The target was a cytochrome b5 heme-binding domain-containing protein from core chlorophytes.

Target sequence: MSLELTLDQLKAFDGSKPEGTIYISVKGVIYDVTSGSDFYGPGSGYHIFAGKEASRALALMSLKQEDCTGNLEGLTEAQLETLASWEAKFALKYQVVGRLLQVDAEGRAVWDYSSAAC

Starting antibody Fv, numbered sequentially along each chain: VH: QVQLVQSGAEVKKPGASVKVSCKGSGYTSTIDFIHWVRQAPGQRLEWIGEIDPYFGASYYNQKFKGRVTLTVDISASTAYMELSSLRSEDTAVYYCARETYMSDGTITIDVWGQGTLVTVSS VL: DVVMTQSPLSLPVTPGEPASISCRSSQSLLASFGYTALNWYLQKPGQSPQLLIYGASNRFSGVPDRFSGSGSGTDFTLKISRVEAEDVGVYYCMQQLGQPPTFGQGTKVEIK

Modelled complex:
Amino acid sequence: MSLELTLDQLKAFDGSKPEGTIYISVKGVIYDVTSGSDFYGPGSGYHIFAGKEASRALALMSLKQEDCTGNLEGLTEAQLETLASWEAKFALKYQVVGRLLQVDAEGRAVWDYSSAAC
Amino acid sequence: QVQLVQSGAEVKKPGASVKVSCKGSGYTSTIDFIHWVRQAPGQRLEWIGEIDPYFGASYYNQKFKGRVTLTVDISASTAYMELSSLRSEDTAVYYCARETYMSDGTITIDVWGQGTLVTVSS
Amino acid sequence: DVVMTQSPLSLPVTPGEPASISCRSSQSLLASFGYTALNWYLQKPGQSPQLLIYGASNRFSGVPDRFSGSGSGTDFTLKISRVEAEDVGVYYCMQQLGQPPTFGQGTKVEIK
Repeated sequence: MSLELTLDQLKAFDGSKPEGTIYISVKGVIYDVTSGSDFYGPGSGYHIFAGKEASRALALMSLKQEDCTGNLEGLTEAQLETLASWEAKFALKYQVVGRLLQVDAEGRAVWDYSSAAC
Repeated sequence: QVQLVQSGAEVKKPGASVKVSCKGSGYTSTIDFIHWVRQAPGQRLEWIGEIDPYFGASYYNQKFKGRVTLTVDISASTAYMELSSLRSEDTAVYYCARETYMSDGTITIDVWGQGTLVTVSS
Repeated sequence: DVVMTQSPLSLPVTPGEPASISCRSSQSLLASFGYTALNWYLQKPGQSPQLLIYGASNRFSGVPDRFSGSGSGTDFTLKISRVEAEDVGVYYCMQQLGQPPTFGQGTKVEIK
């Protein structure tokens, strides 16, 4: 899959556009969850994840908007297992469309998905 | 040992509603979705929907959308399926089943309840 | 909906002999991370379905090694190397990639 989206670009894919496209990023992998609009569409229970990086929120099992980040620091092994379970669920149900381009002004990754277990 | 125990058989008239319960025990994962599947006599298994028992969000087979409601009582470890506007073709055994994360990193439906026969007759 | 087609629909067998069940899907069941979303279930008489094989080829915990699954893409096979009396029942394949999840028609295995 070939898309690279920034966080600001990703926000546009929250189901509000005429085509209703919904994207969610999990560990920097962008999934097309449009077919899951009963979960993620406007007015639905998981809509808070639509157009966002949801990794921390999924690991914490949180519906708080401030937890919609790729920051995995301080998570327990059990919380990382929860995230892995959600990651597997998304990969089973939805197509990957791209990757999250999440770098600061110096070109460094904003979140490090590989070292979150510490 | 994971177990799903369903409520007993029901006999209903057309136009009524039925609510089937599915009580879980022996598991600790809060991310195990509960699926509902039915089997009419002599027919293949048919998926009805799924619900996340922690957040309560649900997804329905479009065939049943508008007639089915899935709910969860977390404190009782019990999931419910309510099917309204019953018809004779809704006569079936209704199963709950859990979806869980496997040790090889995959997701599968592994444990099924014993089934609840719902008979719709005039 | 993804259509799942099983063959044969009825399979009489002699104890100790092998059995083979085919399942075909109307579209590929290969998920984006390389997992094949195809499960096999056995429904013994009077019982609920029980998981035998997940991911096309992975034997579920406690399932005897006489059961094996193979295949990829759209063509899948369940094999029982030596059928025992306790193996009678209806075998179903199920896909979990497309929404909704769908099942094959079932293959009734019985002792002849």

Every structure and outcome here was predicted, and none was measured.

## Candidate 1: VH position 52

Think of D to I at VH position 52 as a predicted downgrade to binding. The aspartate had rested against target Y46 and formed a hydrogen bond with it. Isoleucine's side chain cannot make that bond, a plausible cause of the loss, although the new complex could not be placed reliably. The starting design remained the incumbent.

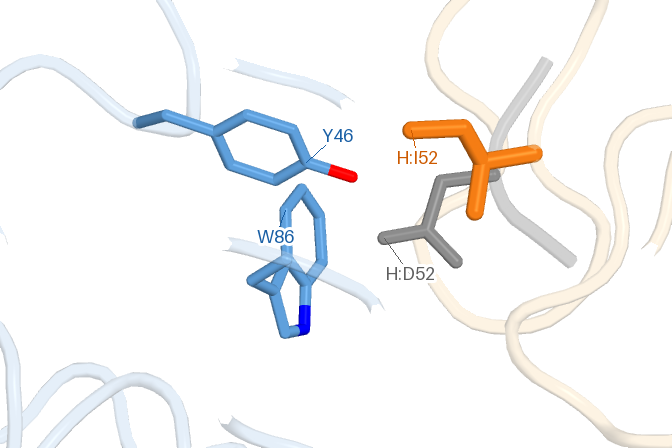
D to I at VH position 52, with the old side chain in gray, the new one in orange, and target Y46 and W86 in blue. These views use one predicted model apiece and draw its polar contacts as dashes; the discussion ignores those that don't recur across predictions.

## Candidate 2: VH position 101

When Y to K at VH position 101 was modeled, the stability of the complex was about the same. Tyrosine had lain along target helix residues E81, A84, S85 and A88. Lysine kept A84 and S85, lost A88 and formed a salt bridge with E81, while VL S32 gained hydrogen bonds to the target backbone at Y94 and V96. These polar gains may have offset the lost ring. The replacement was not kept.

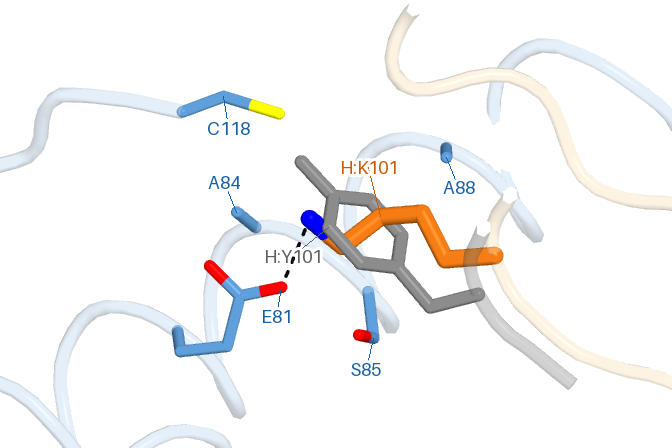
Y to K at VH position 101, beside target E81, A84, S85 and A88.

## Candidate 3: VH position 55

Per the model, F to L at VH position 55 probably impaired recognition of the target. Phenylalanine had nestled among target Y46, M61 and L63, a largely hydrophobic group of loop residues. Leucine is also hydrophobic, but perhaps too small to span them. No dependable structure emerged to check that idea, and the incumbent stayed.

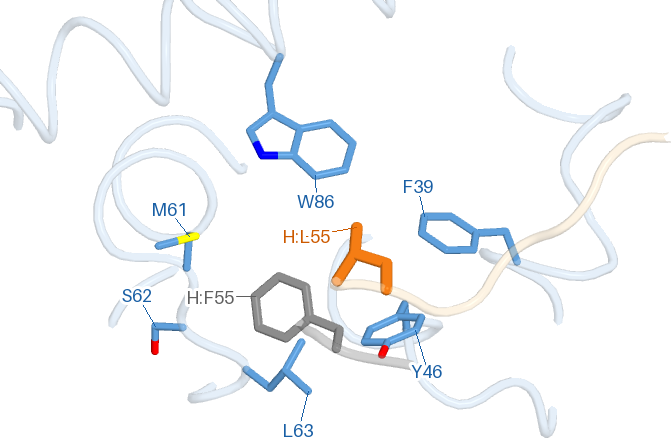
F to L at VH position 55, with target Y46, M61 and L63.

## Candidate 4: VH positions 30, 101 and 107

This candidate combined T to M at position 30, Y to N at position 101 and I to F at position 107, all in VH, and was predicted to be strongly affinity-reducing. The original residues had touched, respectively, target M61, the helix from E81 to A88, and A88, K89 and L92. The new arrangement was too uncertain to interpret, and no single replacement could be blamed. All were discarded.

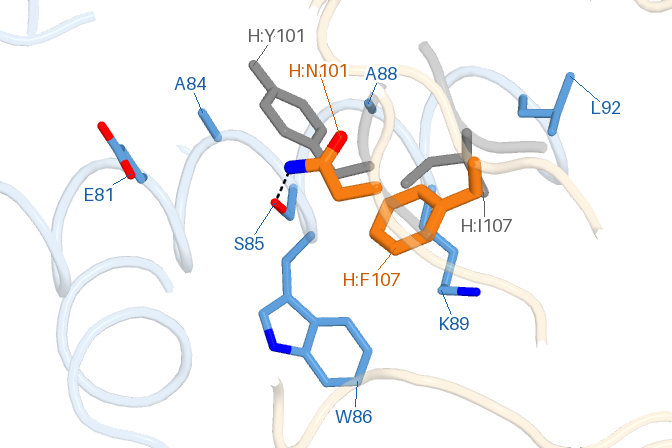
I to F at VH position 107 and Y to N at VH position 101, along target E81, S85, A88, K89 and L92.

## Candidate 5: VL position 97

Per the model, L to H at VL position 97 probably boosted affinity for the target. Leucine had only grazed target L92 and K93, whereas histidine formed a hydrogen bond to the backbone of L92. A polar side chain seemed better suited to this accessible piece of main chain.

Elsewhere, VH I31 shifted from target S85 to T82, VL A31 gained contact with target L92 as VL Y35 lost it, and the backbones of VL S32 and target A91 became hydrogen-bonded. This candidate became the incumbent.

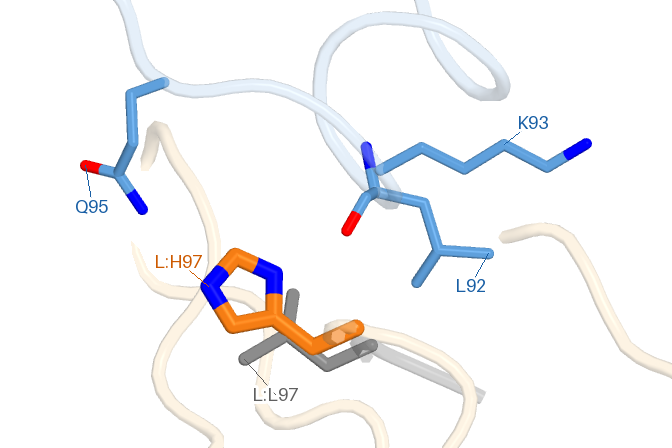
L to H at VL position 97, near target L92, K93 and Q95.

## Candidate 6: VH position 31, VL positions 33 and 37

Think of I to H at VH position 31, F to Y at VL position 33 and A to Y at VL position 37 as, together, a large downgrade to predicted binding. VH H31 touched target M61 instead of T82. VL Y33 formed a hydrogen bond with target Y31 but lost V29 and V96, and VL Y37 still met target L92.

VL A31 and S32 also let go of target L92 and A91, respectively. The lost contacts may have outweighed both the new hydrogen bond and a new salt bridge from VH E50 to target K89. The incumbent stood.

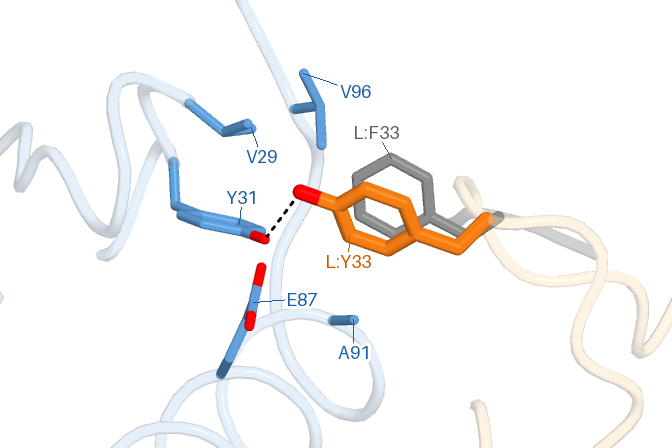
F to Y at VL position 33, with target V29, Y31, A91 and V96.

## Candidate 7: VH position 57

When A to V at VH position 57 was modeled, the complex with the target was stabilized. Alanine had touched target F39 and Y46; valine kept both and also reached G45. Its extra methyl groups probably filled spare room beside the aromatic rings, where glycine's lack of a side chain allows a close approach. VH V57 joined VL H97 in the incumbent.

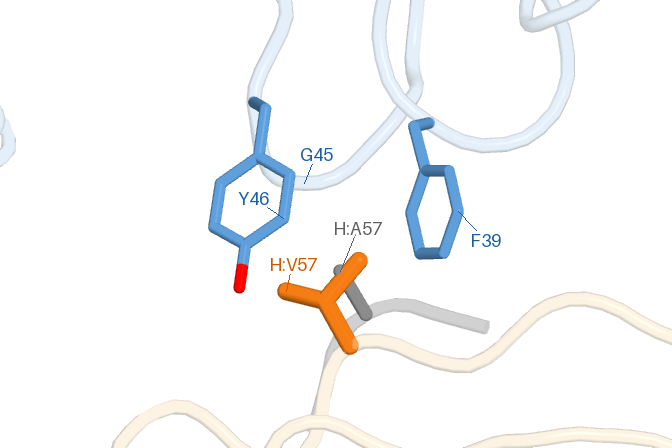
A to V at VH position 57, beside target F39, G45 and Y46.

## Candidate 8: VH position 57

Per the model, V to I at VH position 57 probably left recognition of the target intact. Isoleucine met the same target residues, F39, G45 and Y46. Valine had apparently covered the useful surface already, leaving little for another carbon to add. The incumbent kept valine.

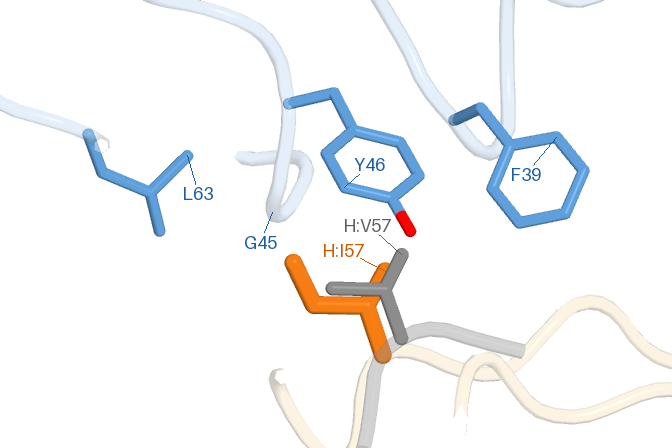
V to I at VH position 57, with target F39, G45, Y46 and L63.

## Candidate 9: VH positions 31, 50 and 57

With I to N at position 31, E to W at position 50 and V to L at position 57, all in VH, the predicted classification was strongly affinity-reducing. VH N31 kept target M61, lost T82 and made a backbone hydrogen bond to K89. VH W50 still touched target F39 but could not preserve the salt bridge with K93. VH L57 and F33 both lost target F39, and VH K65 lost its salt bridge with target D38.

A new bond from the VL Q96 backbone to target K93 seemed poor compensation for the missing charge pairs and packing, though each replacement's share was unknown. None was kept.

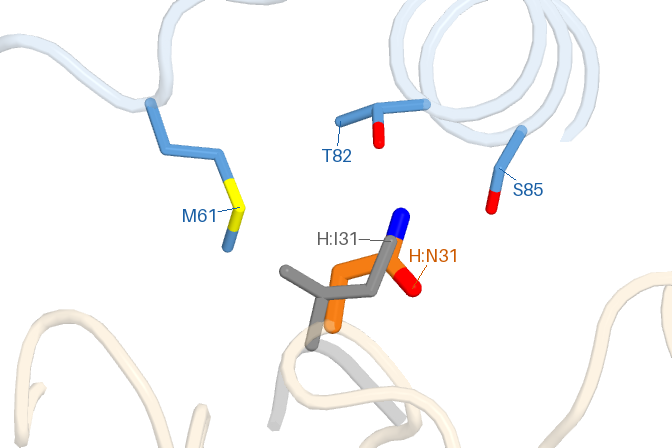
I to N at VH position 31, near target M61, T82 and S85.

## Candidate 10: VH position 52

Per the model, D to I at VH position 52, now made in the updated incumbent, probably lowered affinity sharply. Isoleucine lay against target Y46 and W86, but the hydrogen bond to Y46 vanished. So did the salt bridges from VH E50 and K65 to target K93 and D38, and the contact of VH F33 with target F39.

VH F55 reached target W86, and VL Q96 and Q99 formed hydrogen bonds to target K93, apparently without making up the difference. The aspartate may have helped align this whole region, and it stayed.

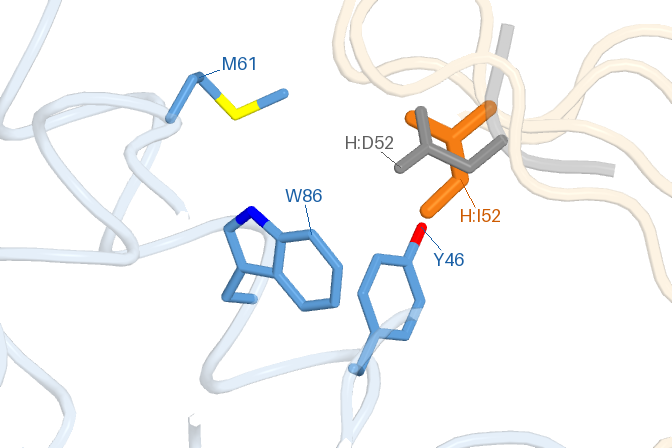
D to I at VH position 52, with target Y46, M61 and W86.

## Candidate 11: VL position 32

Think of S to W at VL position 32 as an expected downgrade to binding. Serine had sat against target A91, sharing a backbone hydrogen bond with it, and had also bonded to the backbone of Y94. Tryptophan touched only target V96, which VL F33 no longer reached. The bulky ring probably fitted poorly where the loop ran close to the target. The incumbent was unchanged.

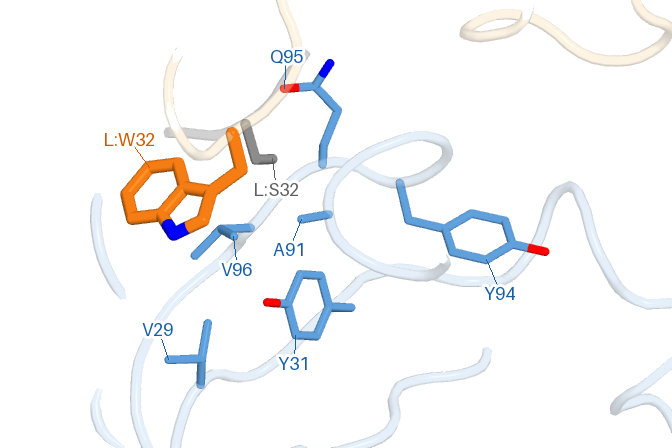
S to W at VL position 32, near target A91, Y94, Q95 and V96.

## Candidate 12: VH position 54

When Y to R at VH position 54 was modeled, the complex was about as stable as before. Arginine preserved the contact with target M61, perhaps because its long aliphatic stem could stand in for the ring. Target K93 exchanged its salt bridge with VH E50 for hydrogen bonds with VL Q96 and Q99, and VH I31 lost target T82. The incumbent retained tyrosine.

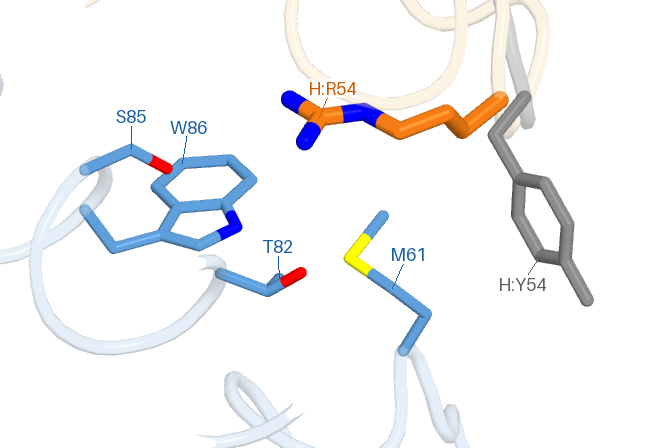
Y to R at VH position 54, with target M61, T82, S85 and W86.

## Candidate 13: VH position 59

Per the model, Y to N at VH position 59 probably enhanced recognition of the target. Both side chains rested against target D38 and F39, so the contacts did not explain the gain. One possibility was that a compact polar amide sat more comfortably beside the charged aspartate. VH N59 was carried into the new incumbent.

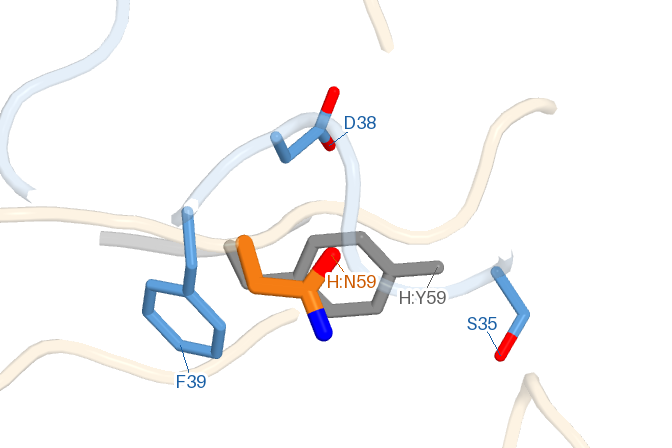
Y to N at VH position 59, beside target S35, D38 and F39.

## Candidate 14: VH position 102, VL positions 31 and 33

The combination of M to R at VH position 102, A to D at VL position 31 and F to R at VL position 33 was predicted to be affinity-enhancing. Neither residue at VH position 102 consistently reached the target. VL D31 added target A91 to the existing L92 contact, while VL R33 kept A91 but gave up target Y31 and V96. VL Q99 gained target K93, VL S32 lost target A91, and VH I31 lost target T82.

These mixed changes offered no clear explanation, and no replacement could be credited alone. All three entered the incumbent.

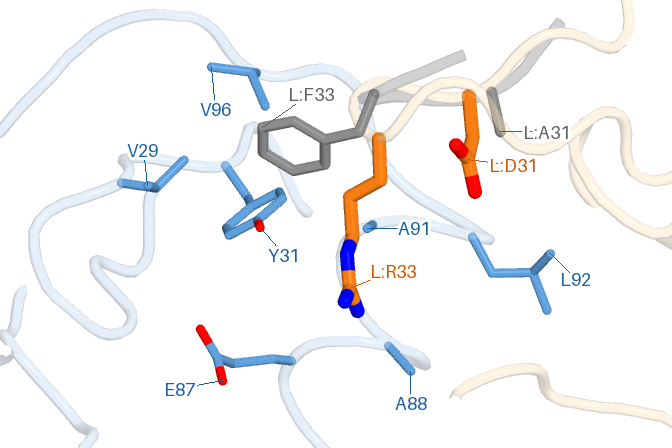
F to R at VL position 33 and A to D at VL position 31, with target Y31, A91, L92 and V96.

## Candidate 15: VH positions 54 and 101, VL position 96

Per the model, Y to F at VH position 54, Y to M at VH position 101 and Q to Y at VL position 96 together probably lowered affinity by a wide margin. VH F54 still touched target M61, and VL Y96 still touched target L92. VH M101 kept target A84 and S85 but lost E81 and A88. Unlike the earlier lysine, it offered no salt bridge in exchange, which may have contributed, though its effect was not isolated. The incumbent held.

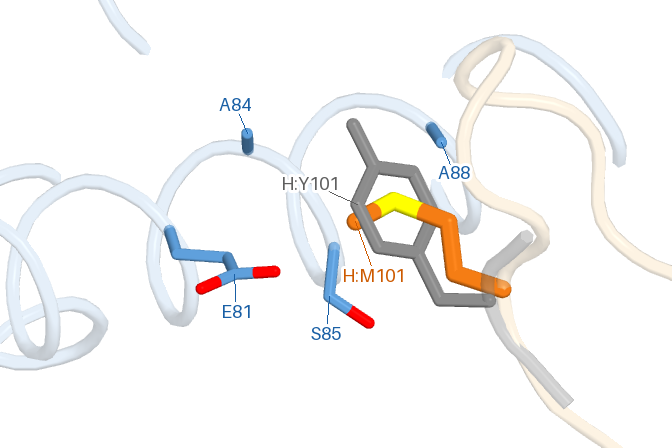
Y to M at VH position 101, along target E81, A84, S85 and A88.

## Candidate 16: VH position 55

Think of F to P at VH position 55 as a downgrade to modeled binding. Proline retained target Y46 but lost M61 and L63, while VH I107 picked up target K89. As with leucine, the result suggested that this patch favored the reach of a phenyl ring; proline may also have constrained the loop. Phenylalanine stayed.

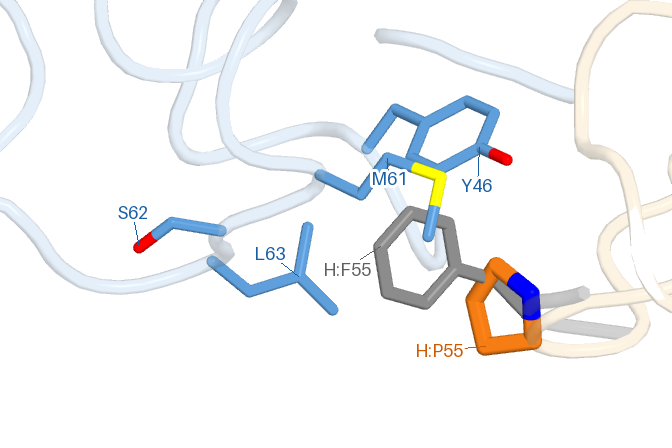
F to P at VH position 55, with target Y46, M61, S62 and L63.

## Candidate 17: VH position 52, VL positions 31 and 32

When D to M at VH position 52, D to F at VL position 31 and S to V at VL position 32 were modeled together, the complex was greatly destabilized. VH M52 met target M61 and W86, abandoning the hydrogen bond to Y46. VL F31 touched target K93 instead of A91 and L92, and VL V32 touched target Q95 instead of V96.

VH I107 gained target K89, but VH Y101 lost target E81 and VL Q99 lost target K93. The result agreed with earlier removals of VH D52, although the VL replacements could also have mattered. None was kept.

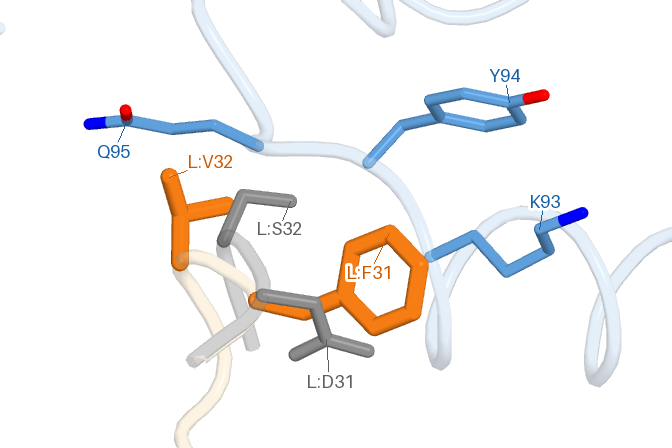
D to F at VL position 31 and S to V at VL position 32, near target K93, Y94 and Q95, with the old binder overlaid on the new pose.

## The resulting design

Candidate 14 was the best overall, with a confidently modeled interface and far better predicted binding than the start. It carried VH V57, N59 and R102, and VL D31, R33 and H97.

Its sequence: VH: QVQLVQSGAEVKKPGASVKVSCKGSGYTSTIDFIHWVRQAPGQRLEWIGEIDPYFGVSNYNQKFKGRVTLTVDISASTAYMELSSLRSEDTAVYYCARETYRSDGTITIDVWGQGTLVTVSS VL: DVVMTQSPLSLPVTPGEPASISCRSSQSLLDSRGYTALNWYLQKPGQSPQLLIYGASNRFSGVPDRFSGSGSGTDFTLKISRVEAEDVGVYYCMQQHGQPPTFGQGTKVEIK

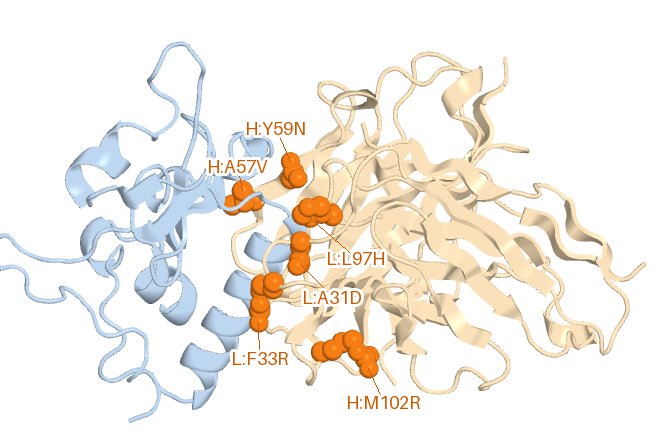
The whole final complex, with the target in pale blue, the binder in pale orange and the side chains that differ from the start as orange spheres.

## What the predictions favored

Around target F39, Y46, M61 and L63, the predictions favored a hydrogen-bonding aspartate at VH position 52, phenylalanine at 55, valine or isoleucine at 57, and asparagine over tyrosine at 59. VH position 54 accepted either tyrosine or arginine. VH E50, K65 and E99 supplied opposite charges for target K93, D38 and K89, respectively, though none was replaced alone.

Along the target helix from E81 to K93, VH position 101 was served by a broad tyrosine or a charge-pairing lysine, with VH F33 and I107 adding hydrophobic contact. VL position 97 favored a histidine able to bond to the target backbone, and VL position 32 a small serine over tryptophan. The charged VH R102, VL D31 and VL R33 were supported only as a set.

The predictions argued against hydrophobic replacements for VH D52, smaller side chains at VH position 55 and bulk at VL position 32, and against combinations that gave up established salt bridges and packing together.